Student: What surface does this antibody Fv cover on its target, a type II HicA family toxin from Alphaproteobacteria?

Tutor: A patch of helix, strand and loop, where charged side chains surround exposed leucines and a phenylalanine. Structures and binding effects here are all computed and may be mistaken.

Student: The target is: MSRKEFDASRMRRMKRIAGRYGLTILTAEKLKVLGQPGGHALRHDETFKIVYGDVPKPFSASLDDIEAYLEKLEAGEA

The starting heavy chain (HC) and light chain (LC), each numbered sequentially, are: VH: QVQLVQSGGGVVQPGRSLKLSCLASGYTISDYQMNWVKQRPGRGLEWIGRISRGKGITHYNQDFKDRFTISRDKSKNTLYLQMNSLRPEDTAVYYCARFDEGLLDDWGQGTLVTVSS VL: DIQMTQSPSTLSASVGDRVTITCKASENIQTFLSWYQQKPGKAPKLLIYGATSLQTGVPSRFSGSGSGTDFTLTISSLQPDDFATYYCGQTGSPLLTFGQGTKVEVK

Co-folded model of the target and the binder:
């Protein structure tokens, strides 16, 4: 599995998990919003409000941070 | 490589119902929020609603909420628009579109619905 | 509801002209603004996303600018293939809305 295939597979998994909790992973570089290079946020699918990744700055969560947040949601549900 | 192929349009009388289909290939439809968009002849684009990925929660433009229902069938990888109590002003081309990180980045070819007596 | 107002509604231009289309949102939508091109009988095609980013395969003569409420689509040197109708659309709120469109036609 190449680096690109691994990264794409990881993102697909995380998007699927986020979807179960009604959340969308937003990428600052893709959307050209203020944030850190490579930064992300989670947005609520129904309200479009940012749930995570806007502290201390907009789109300031790393992909690792997003993953940890989603794992916490799964653990709390179990 | 990704594609949305639409079907199910036609001519119907006022007050009747019609169900439009939108088949996805190149990706799993339930991994994305999917949208329907209306365009009357010679007019602009009007968002009808969407179905969220995962649990499939639906959201609607208030103008369509009471007559139109969005659904999907994961086993067929197909999105649907059920249109009830059709009126002449529902005559339009209907597009399905994929929503990816706030982008409508993949659109079906459109399906014409004509409501006339 | 966030209203999107495009200007102008119709624009007559010649090949080689610099074309500018504006879009104003009734509320702050940050950069959740896209531009679409539509030709007769065809589906809308995404040109610009995030207010400024070119979609893959879109010629570099297209550019987008703005954030917040005021946005601009620019075609630096109009080509024959660019005669079409252009729409802005916002995805910063749960109710998606589009501008009414700008038809770019031959002078």
């Amino acid at each position: 599995m190449s680096r690109k295939e691994f990264d794409a597979s990881r993102m697909r998994r995380m998007k699927r998990i986020a979807g179960r909790y009604g959340l969308t992973i937003l990428t600052a570089e893709k959307l050209k919003v203020l944030g850190q290079p490579g930064g992300h946020a989670l947005r609520h699918d129904e309200t479009f409000k940012i749930v995570y990744g806007d502290v201390p700055k907009p789109f300031s969560a790393s992909l690792d941070d997003i993953e940890a947040y989603l794992e916490k949601l799964e653990a709390g549900e179990a | 490589q990704v594609q949305l192929v639409q079907s199910g349009g036609g001519v119907v009388q006022p007050g009747r119902s019609l169900k439009l289909s939108c088949l996805a290939s190149g990706y799993t439809i339930s991994d994305y929020q999917m949208n329907w968009v209306k365009q009357r002849p010679g007019r602009g684009l009007e968002w009808i609603g969407r179905i969220s990925r995962g649990k499939g929660i639906t959201h609607y433009n208030q103008d369509f909420k009471d007559r139109f229902t969005i659904s999907r069938d994961k086993s067929k990888n197909t999105l649907y628009l059920q249109m009830n109590s059709l009126r002449p002003e529902d005559t339009a081309v209907y597009y399905c579109a994929r929503f990816d990180e706030g982008l409508l980045d993949d659109w079906g070819q459109g399906t014409l619905v004509t409501v006339s007596s | 509801d966030i209203q999107m107002t495009q200007s102008p509604s119709t624009l007559s231009a010649s090949v080689g002209d610099r074309v500018t289309i504006t879009c104003k949102a009734s509320e702050n939508i940050q950069t959740f603004l896209s531009w679409y091109q539509q030709k007769p009988g065809k589906a809308p095609k995404l040109l610009i996303y995030g207010a400024t980013s070119l979609q893959t395969g879109v010629p570099s003569r297209f550019s987008g600018s703005g954030s917040g409420t005021d946005f601009t689509l620019t075609i630096s040197s109009l080509q024959p293939d660019d005669f079409a109708t252009y729409y802005c659309g916002q995805t910063g709120s749960p109710l998606l809305t589009f501008g009414q469109g700008t038809k770019v036609e031959v002078k």

LC threonine 31 hydrogen-bonds to target Leu31's backbone, and LC phenylalanine 32 rests against target Leu26 and Leu31. Does changing them to methionine and valine, respectively, weaken or strengthen the grip?

Tutor: It is predicted to weaken it, leaving no reliable pose. Methionine lacks the hydroxyl and valine has less reach; either could matter.

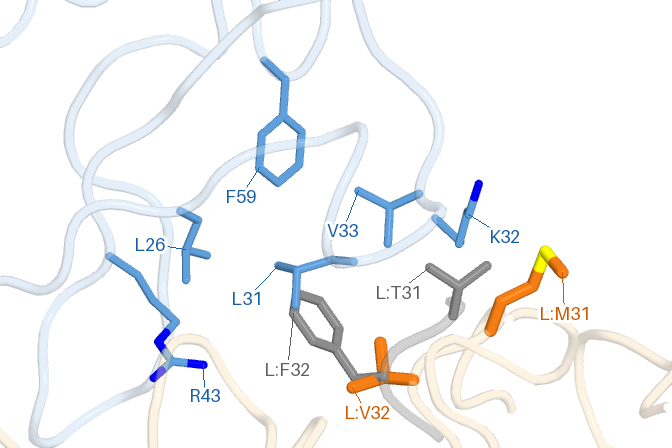
LC threonine 31 to methionine and phenylalanine 32 to valine near target Leu26 and Leu31, with old side chains gray, new ones orange and target residues blue. Here and below, any dashes link polar atoms that lie close in one sampled model; the text follows the consensus of the predictions, so the two can differ.

Student: Evaluate HC phenylalanine 99 to isoleucine with LC glycine 92 to lysine. The ring lies against target Phe48; the glycine grazes target Arg43 and Phe48.

Tutor: Predicted affinity decreases, and placement becomes uncertain. Lysine may repel target Arg43, or isoleucine may fit poorly.

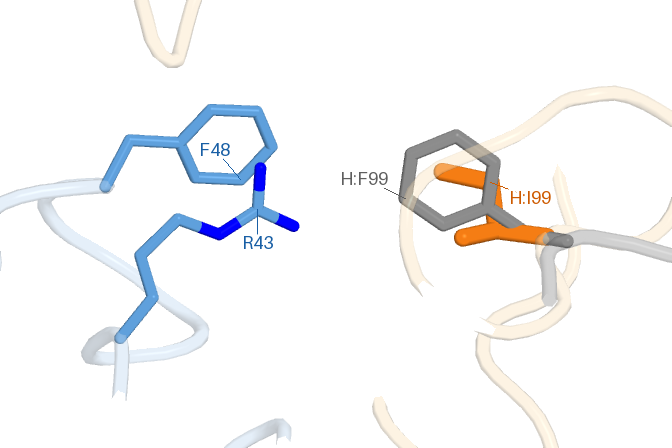
HC phenylalanine 99 to isoleucine, with target Arg43 and Phe48.

Student: HC isoleucine 57 contacts target Glu46. HC glutamate 101 touches target Leu26, hydrogen-bonds to Thr27 and salt-bridges Lys30. How do isoleucine 57 to leucine and glutamate 101 to lysine affect the bound state?

Tutor: It is greatly destabilised in the prediction, with no dependable pose. Reversing the charge beside target Lys30 is the likelier cause, though it isn't isolated.

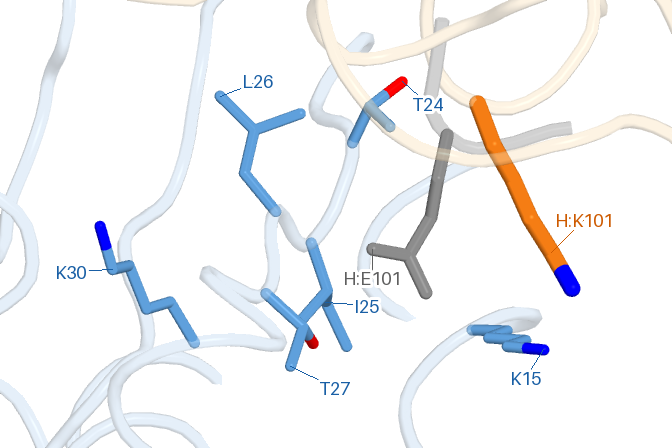
HC glutamate 101 to lysine, with target Leu26, Thr27 and Lys30.

Student: Would HC glutamate 101 to isoleucine be worth keeping, alongside LC proline 94 to glycine? The proline sits against target Glu46, Thr47 and Phe48.

Tutor: No, predicted binding declines sharply, and the pose is unresolved. Isoleucine cannot replace the carboxylate's polar bonds, and glycine may loosen its loop.

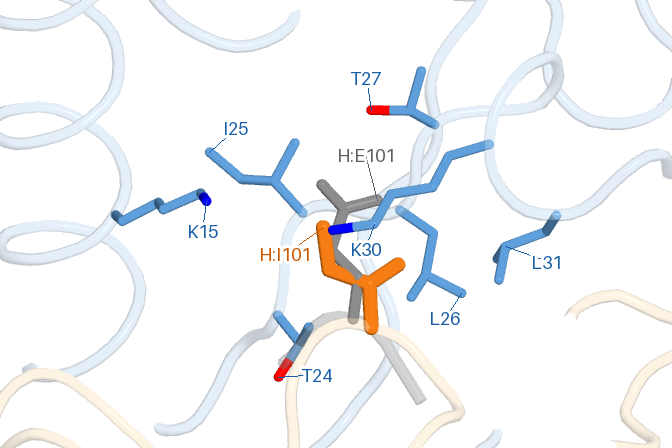
HC glutamate 101 to isoleucine, laid onto the earlier pose beside target Thr27 and Lys30.

Student: HC arginine 53 touches target Gly19 and hydrogen-bonds to Leu23's backbone and Thr24. What is the effect of making it lysine, with HC glycine 102 to alanine, LC glycine 50 to aspartate and LC threonine 52 to serine? Those three skim target Arg43, Leu31 or Lys32.

Tutor: Negative, as predicted. The lysine keeps both hydrogen bonds and adds a salt bridge to target Asp45. However, HC Glu101 loses a bond to target Thr27 and LC Thr31 its bond to target Leu31, which may outweigh the gains.

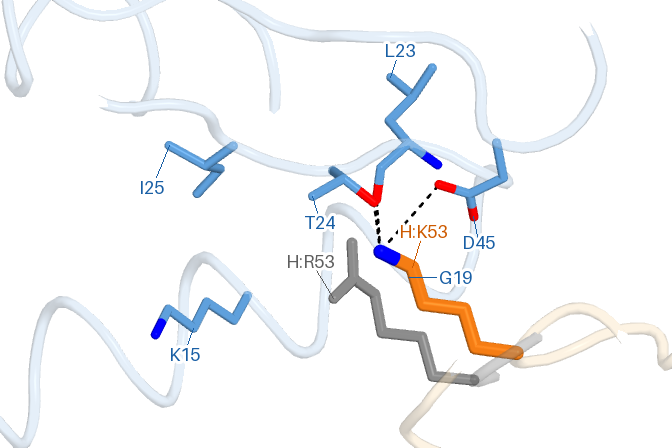
HC arginine 53 to lysine, with target Leu23, Thr24 and Asp45.

Student: What do HC isoleucine 57 to valine, beside target Glu46, and LC phenylalanine 32 to tyrosine, against the target's leucines, do to affinity?

Tutor: They lower predicted affinity steeply, and no trustworthy pose emerges. The hydroxyl may suit that greasy spot poorly, or valine may fall short.

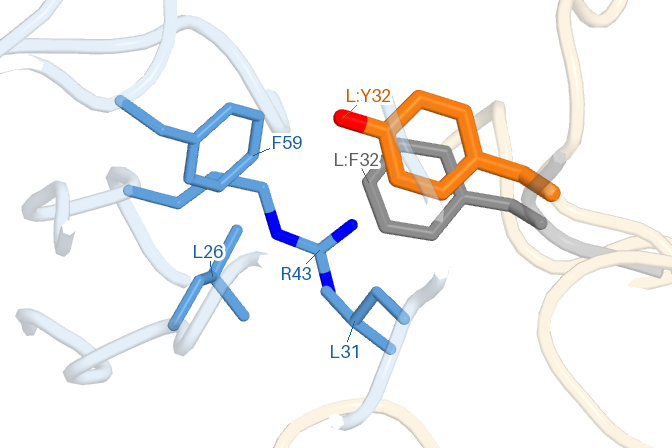
LC phenylalanine 32 to tyrosine, with target Leu26 and Leu31.

Student: HC glycine 102 brushes target Arg43, and HC leucine 103 brushes target Lys30 and Leu31. Do glycine 102 to threonine and leucine 103 to isoleucine weaken or strengthen the grip?

Tutor: They strengthen the modelled grip, making this the best design so far. HC Ile103 settles against target Lys30 and Leu31, while HC Thr102 lightly reaches target Leu26 and Leu31. Better filling of this patch probably offsets some packing lost elsewhere.

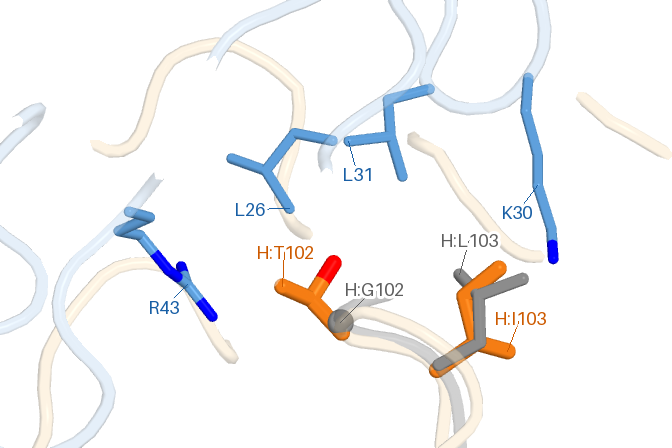
HC glycine 102 to threonine and leucine 103 to isoleucine, with target Leu26, Lys30 and Leu31.

Student: Building on that, evaluate HC arginine 53 to threonine with LC serine 53 to glutamate. The arginine still bonds to target Leu23 and Thr24; the serine skims target Lys30 and Lys32.

Tutor: There is no discernible effect on predicted affinity, so neither is kept. Threonine loses both hydrogen bonds, while glutamate leans on target Lys32. The changes may cancel, or those bonds may contribute little.

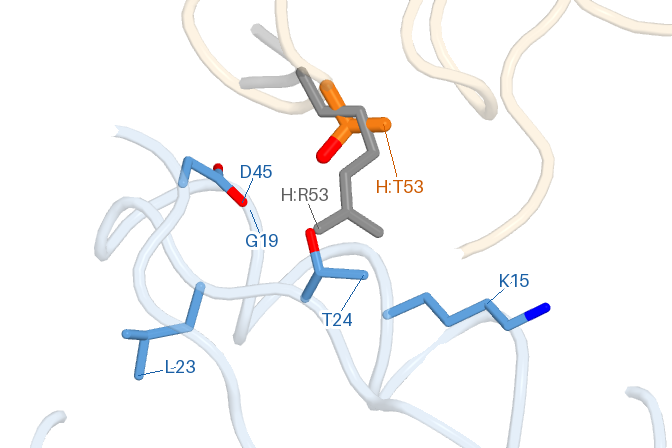
HC arginine 53 to threonine, with target Gly19, Leu23 and Thr24.

Student: How would you characterise HC phenylalanine 99 to leucine with LC proline 94 to serine? Both old residues contact target Phe48, and the proline also Thr47.

Tutor: The computed bound state is stabilised, so this becomes the best design so far. Both replacements keep those contacts, and HC Arg50, Arg53 and Glu101 gain hydrogen bonds to target Glu46, Lys15 and Arg43, respectively. The loops may be seating more comfortably.

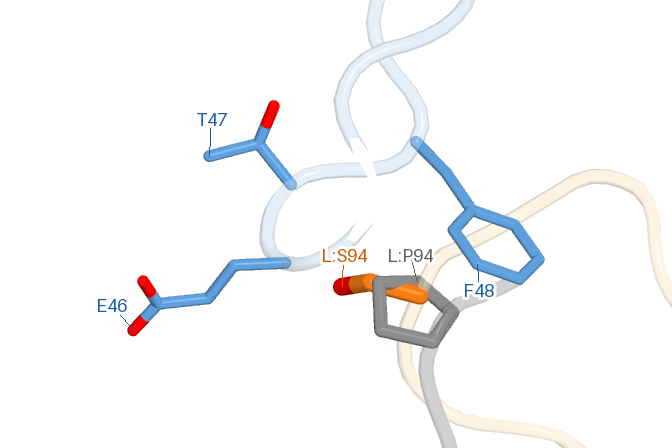
LC proline 94 to serine, with target Thr47 and Phe48.

Student: Is HC glutamate 101 to arginine worth adopting, with LC tyrosine 49 to glutamate, serine 53 to threonine and serine 94 to phenylalanine? The old residues meet, in order, target Thr27 and Lys30, Lys30 and Lys32 faintly, Lys32, and Thr47 and Phe48.

Tutor: No, predicted binding declines drastically, without a credible pose. Every mutant lacking HC Glu101 fares this way, suggesting its carboxylate matters, although each carries other mutations.

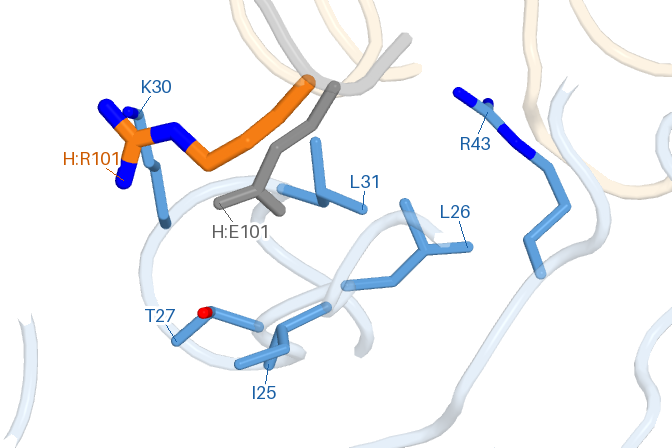
HC glutamate 101 to arginine, laid onto the earlier pose beside target Thr27 and Lys30.

Student: HC glutamine 33 hydrogen-bonds to target Asp45, and LC serine 94 contacts target Thr47 and Phe48. What about glutamine 33 to methionine with serine 94 to alanine?

Tutor: Neutral, in the prediction, so neither is kept. Methionine gives up the bond but touches target Asp45 and Phe48, while alanine retains only Thr47. It may be an even trade.

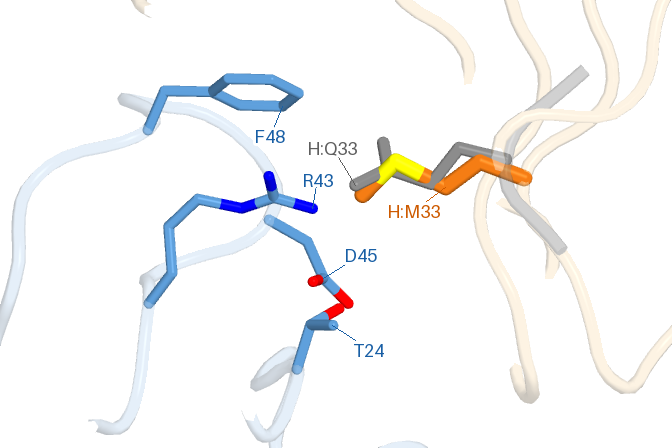
HC glutamine 33 to methionine, with target Asp45 and Phe48.

Student: What do HC arginine 50 to valine and lysine 55 to glutamine do to affinity? The arginine bonds to the backbone of target Asp45 and Glu46 and touches Phe48; the lysine grazes target Gly19 and Arg20.

Tutor: They lower predicted affinity. Glutamine bonds to target Arg20's backbone, but valine makes no lasting contact, and neighbours let go of target Asp45 and Thr47. That loop may be left undersupported.

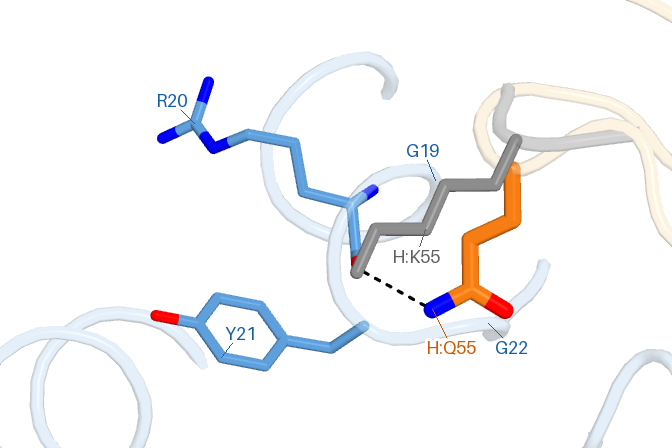
HC lysine 55 to glutamine, with target Gly19 and Arg20.

Student: Does HC leucine 99 to tyrosine, against target Phe48, weaken or strengthen the grip when paired with LC tyrosine 49 to threonine, at the fringe of target Lys30 and Lys32?

Tutor: The pair greatly weakens the predicted grip, leaving the pose in doubt. The new ring may crowd target Phe48, or the lost one may have supported nearby loops.

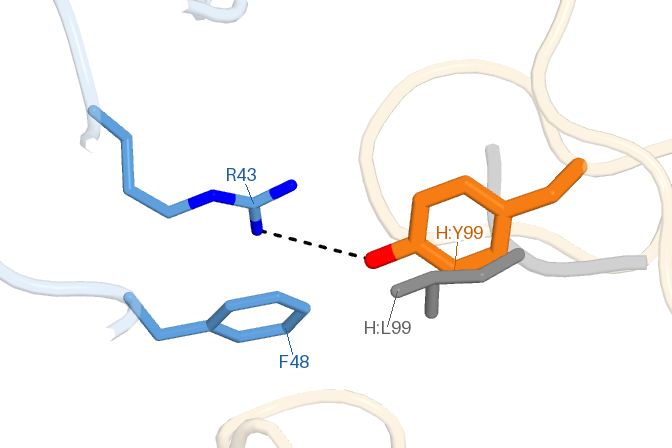
HC leucine 99 to tyrosine, with target Arg43 and Phe48.

Student: Evaluate HC leucine 99 to phenylalanine with LC tyrosine 49 to leucine, serine 53 to glycine and serine 94 to arginine. The first and last contact target Phe48; the others lie by target Lys32.

Tutor: Predicted affinity decreases. Target Phe48 stays covered and LC Leu49 gains packing against target Leu31 and Lys32, but LC Gly53 loses most contact and HC Arg50 loses its bond to target Glu46. The contacts don't single out a cause.

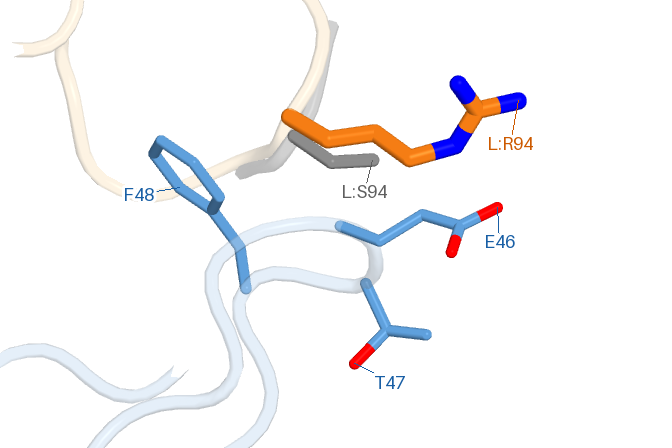
LC serine 94 to arginine, with target Glu46, Thr47 and Phe48.

Student: How does the bound state respond to HC arginine 50 to glutamine, glycine 54 to tyrosine and lysine 55 to arginine, plus LC threonine 31 to isoleucine? The arginine holds the target's Asp45 loop, the glycine and lysine skim target Gly19, and the threonine now has no steady contact.

Tutor: It is predicted to be stabilised. HC Tyr54 lies against target Arg16 and Gly19, and HC Arg55 against Gly22. LC Ile31 and Tyr49 press on target Leu31, whose backbone bonds to LC Ser53. This added coverage probably outweighs the bonds HC Gln50 gives up, though no mutation is isolated.

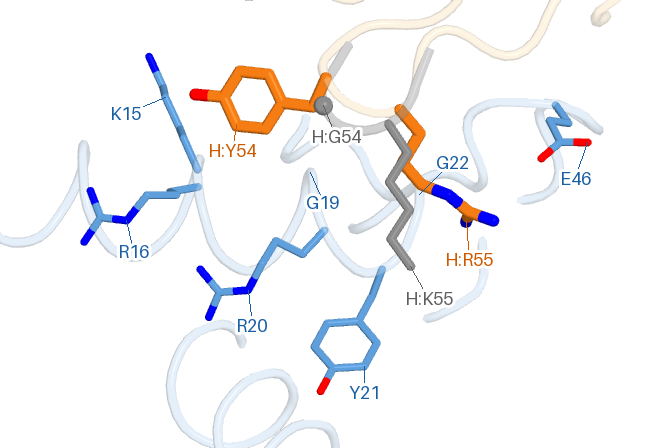
HC glycine 54 to tyrosine and lysine 55 to arginine, with target Arg16, Gly19 and Gly22.

Student: Which design is best overall?

Tutor: That mutant, with a confident modelled interface and predicted binding far better than the start: VH: QVQLVQSGGGVVQPGRSLKLSCLASGYTISDYQMNWVKQRPGRGLEWIGQISRYRGITHYNQDFKDRFTISRDKSKNTLYLQMNSLRPEDTAVYYCARLDETILDDWGQGTLVTVSS VL: DIQMTQSPSTLSASVGDRVTITCKASENIQIFLSWYQQKPGKAPKLLIYGATSLQTGVPSRFSGSGSGTDFTLTISSLQPDDFATYYCGQTGSSLLTFGQGTKVEVK

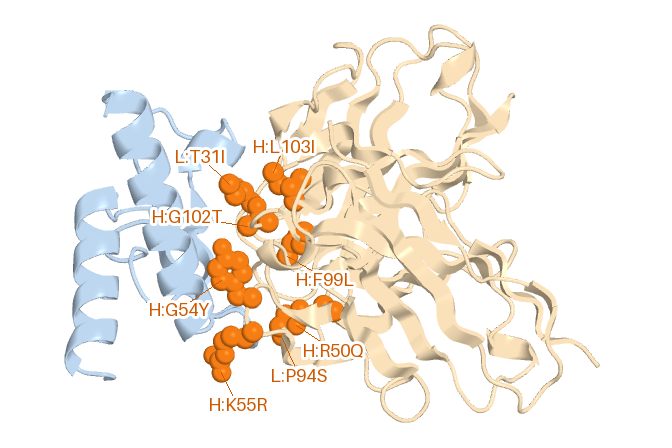
The final complex, with target pale blue, binder pale orange and side chains that differ from the start as orange spheres.

Student: What does this target want from a binder?

Tutor: The predictions favor acidic HC Asp100 and Glu101 by target Lys30 and Thr27, and hydrophobic HC Ile103, LC Ile31 and LC Tyr49 around target Leu31, with HC Thr102 against target Leu26. They favor modestly sized HC Leu99 and LC Ser94 at target Phe48, and aromatic HC Tyr54 and long HC Arg55 over the helix around target Gly19.

They disfavor basic or hydrophobic replacements at HC 101 and, more tentatively, tyrosine at HC 99, large side chains at LC 94, and replacing LC Phe32 or HC Ile57. Since mutations always come in groups, each preference is an inference.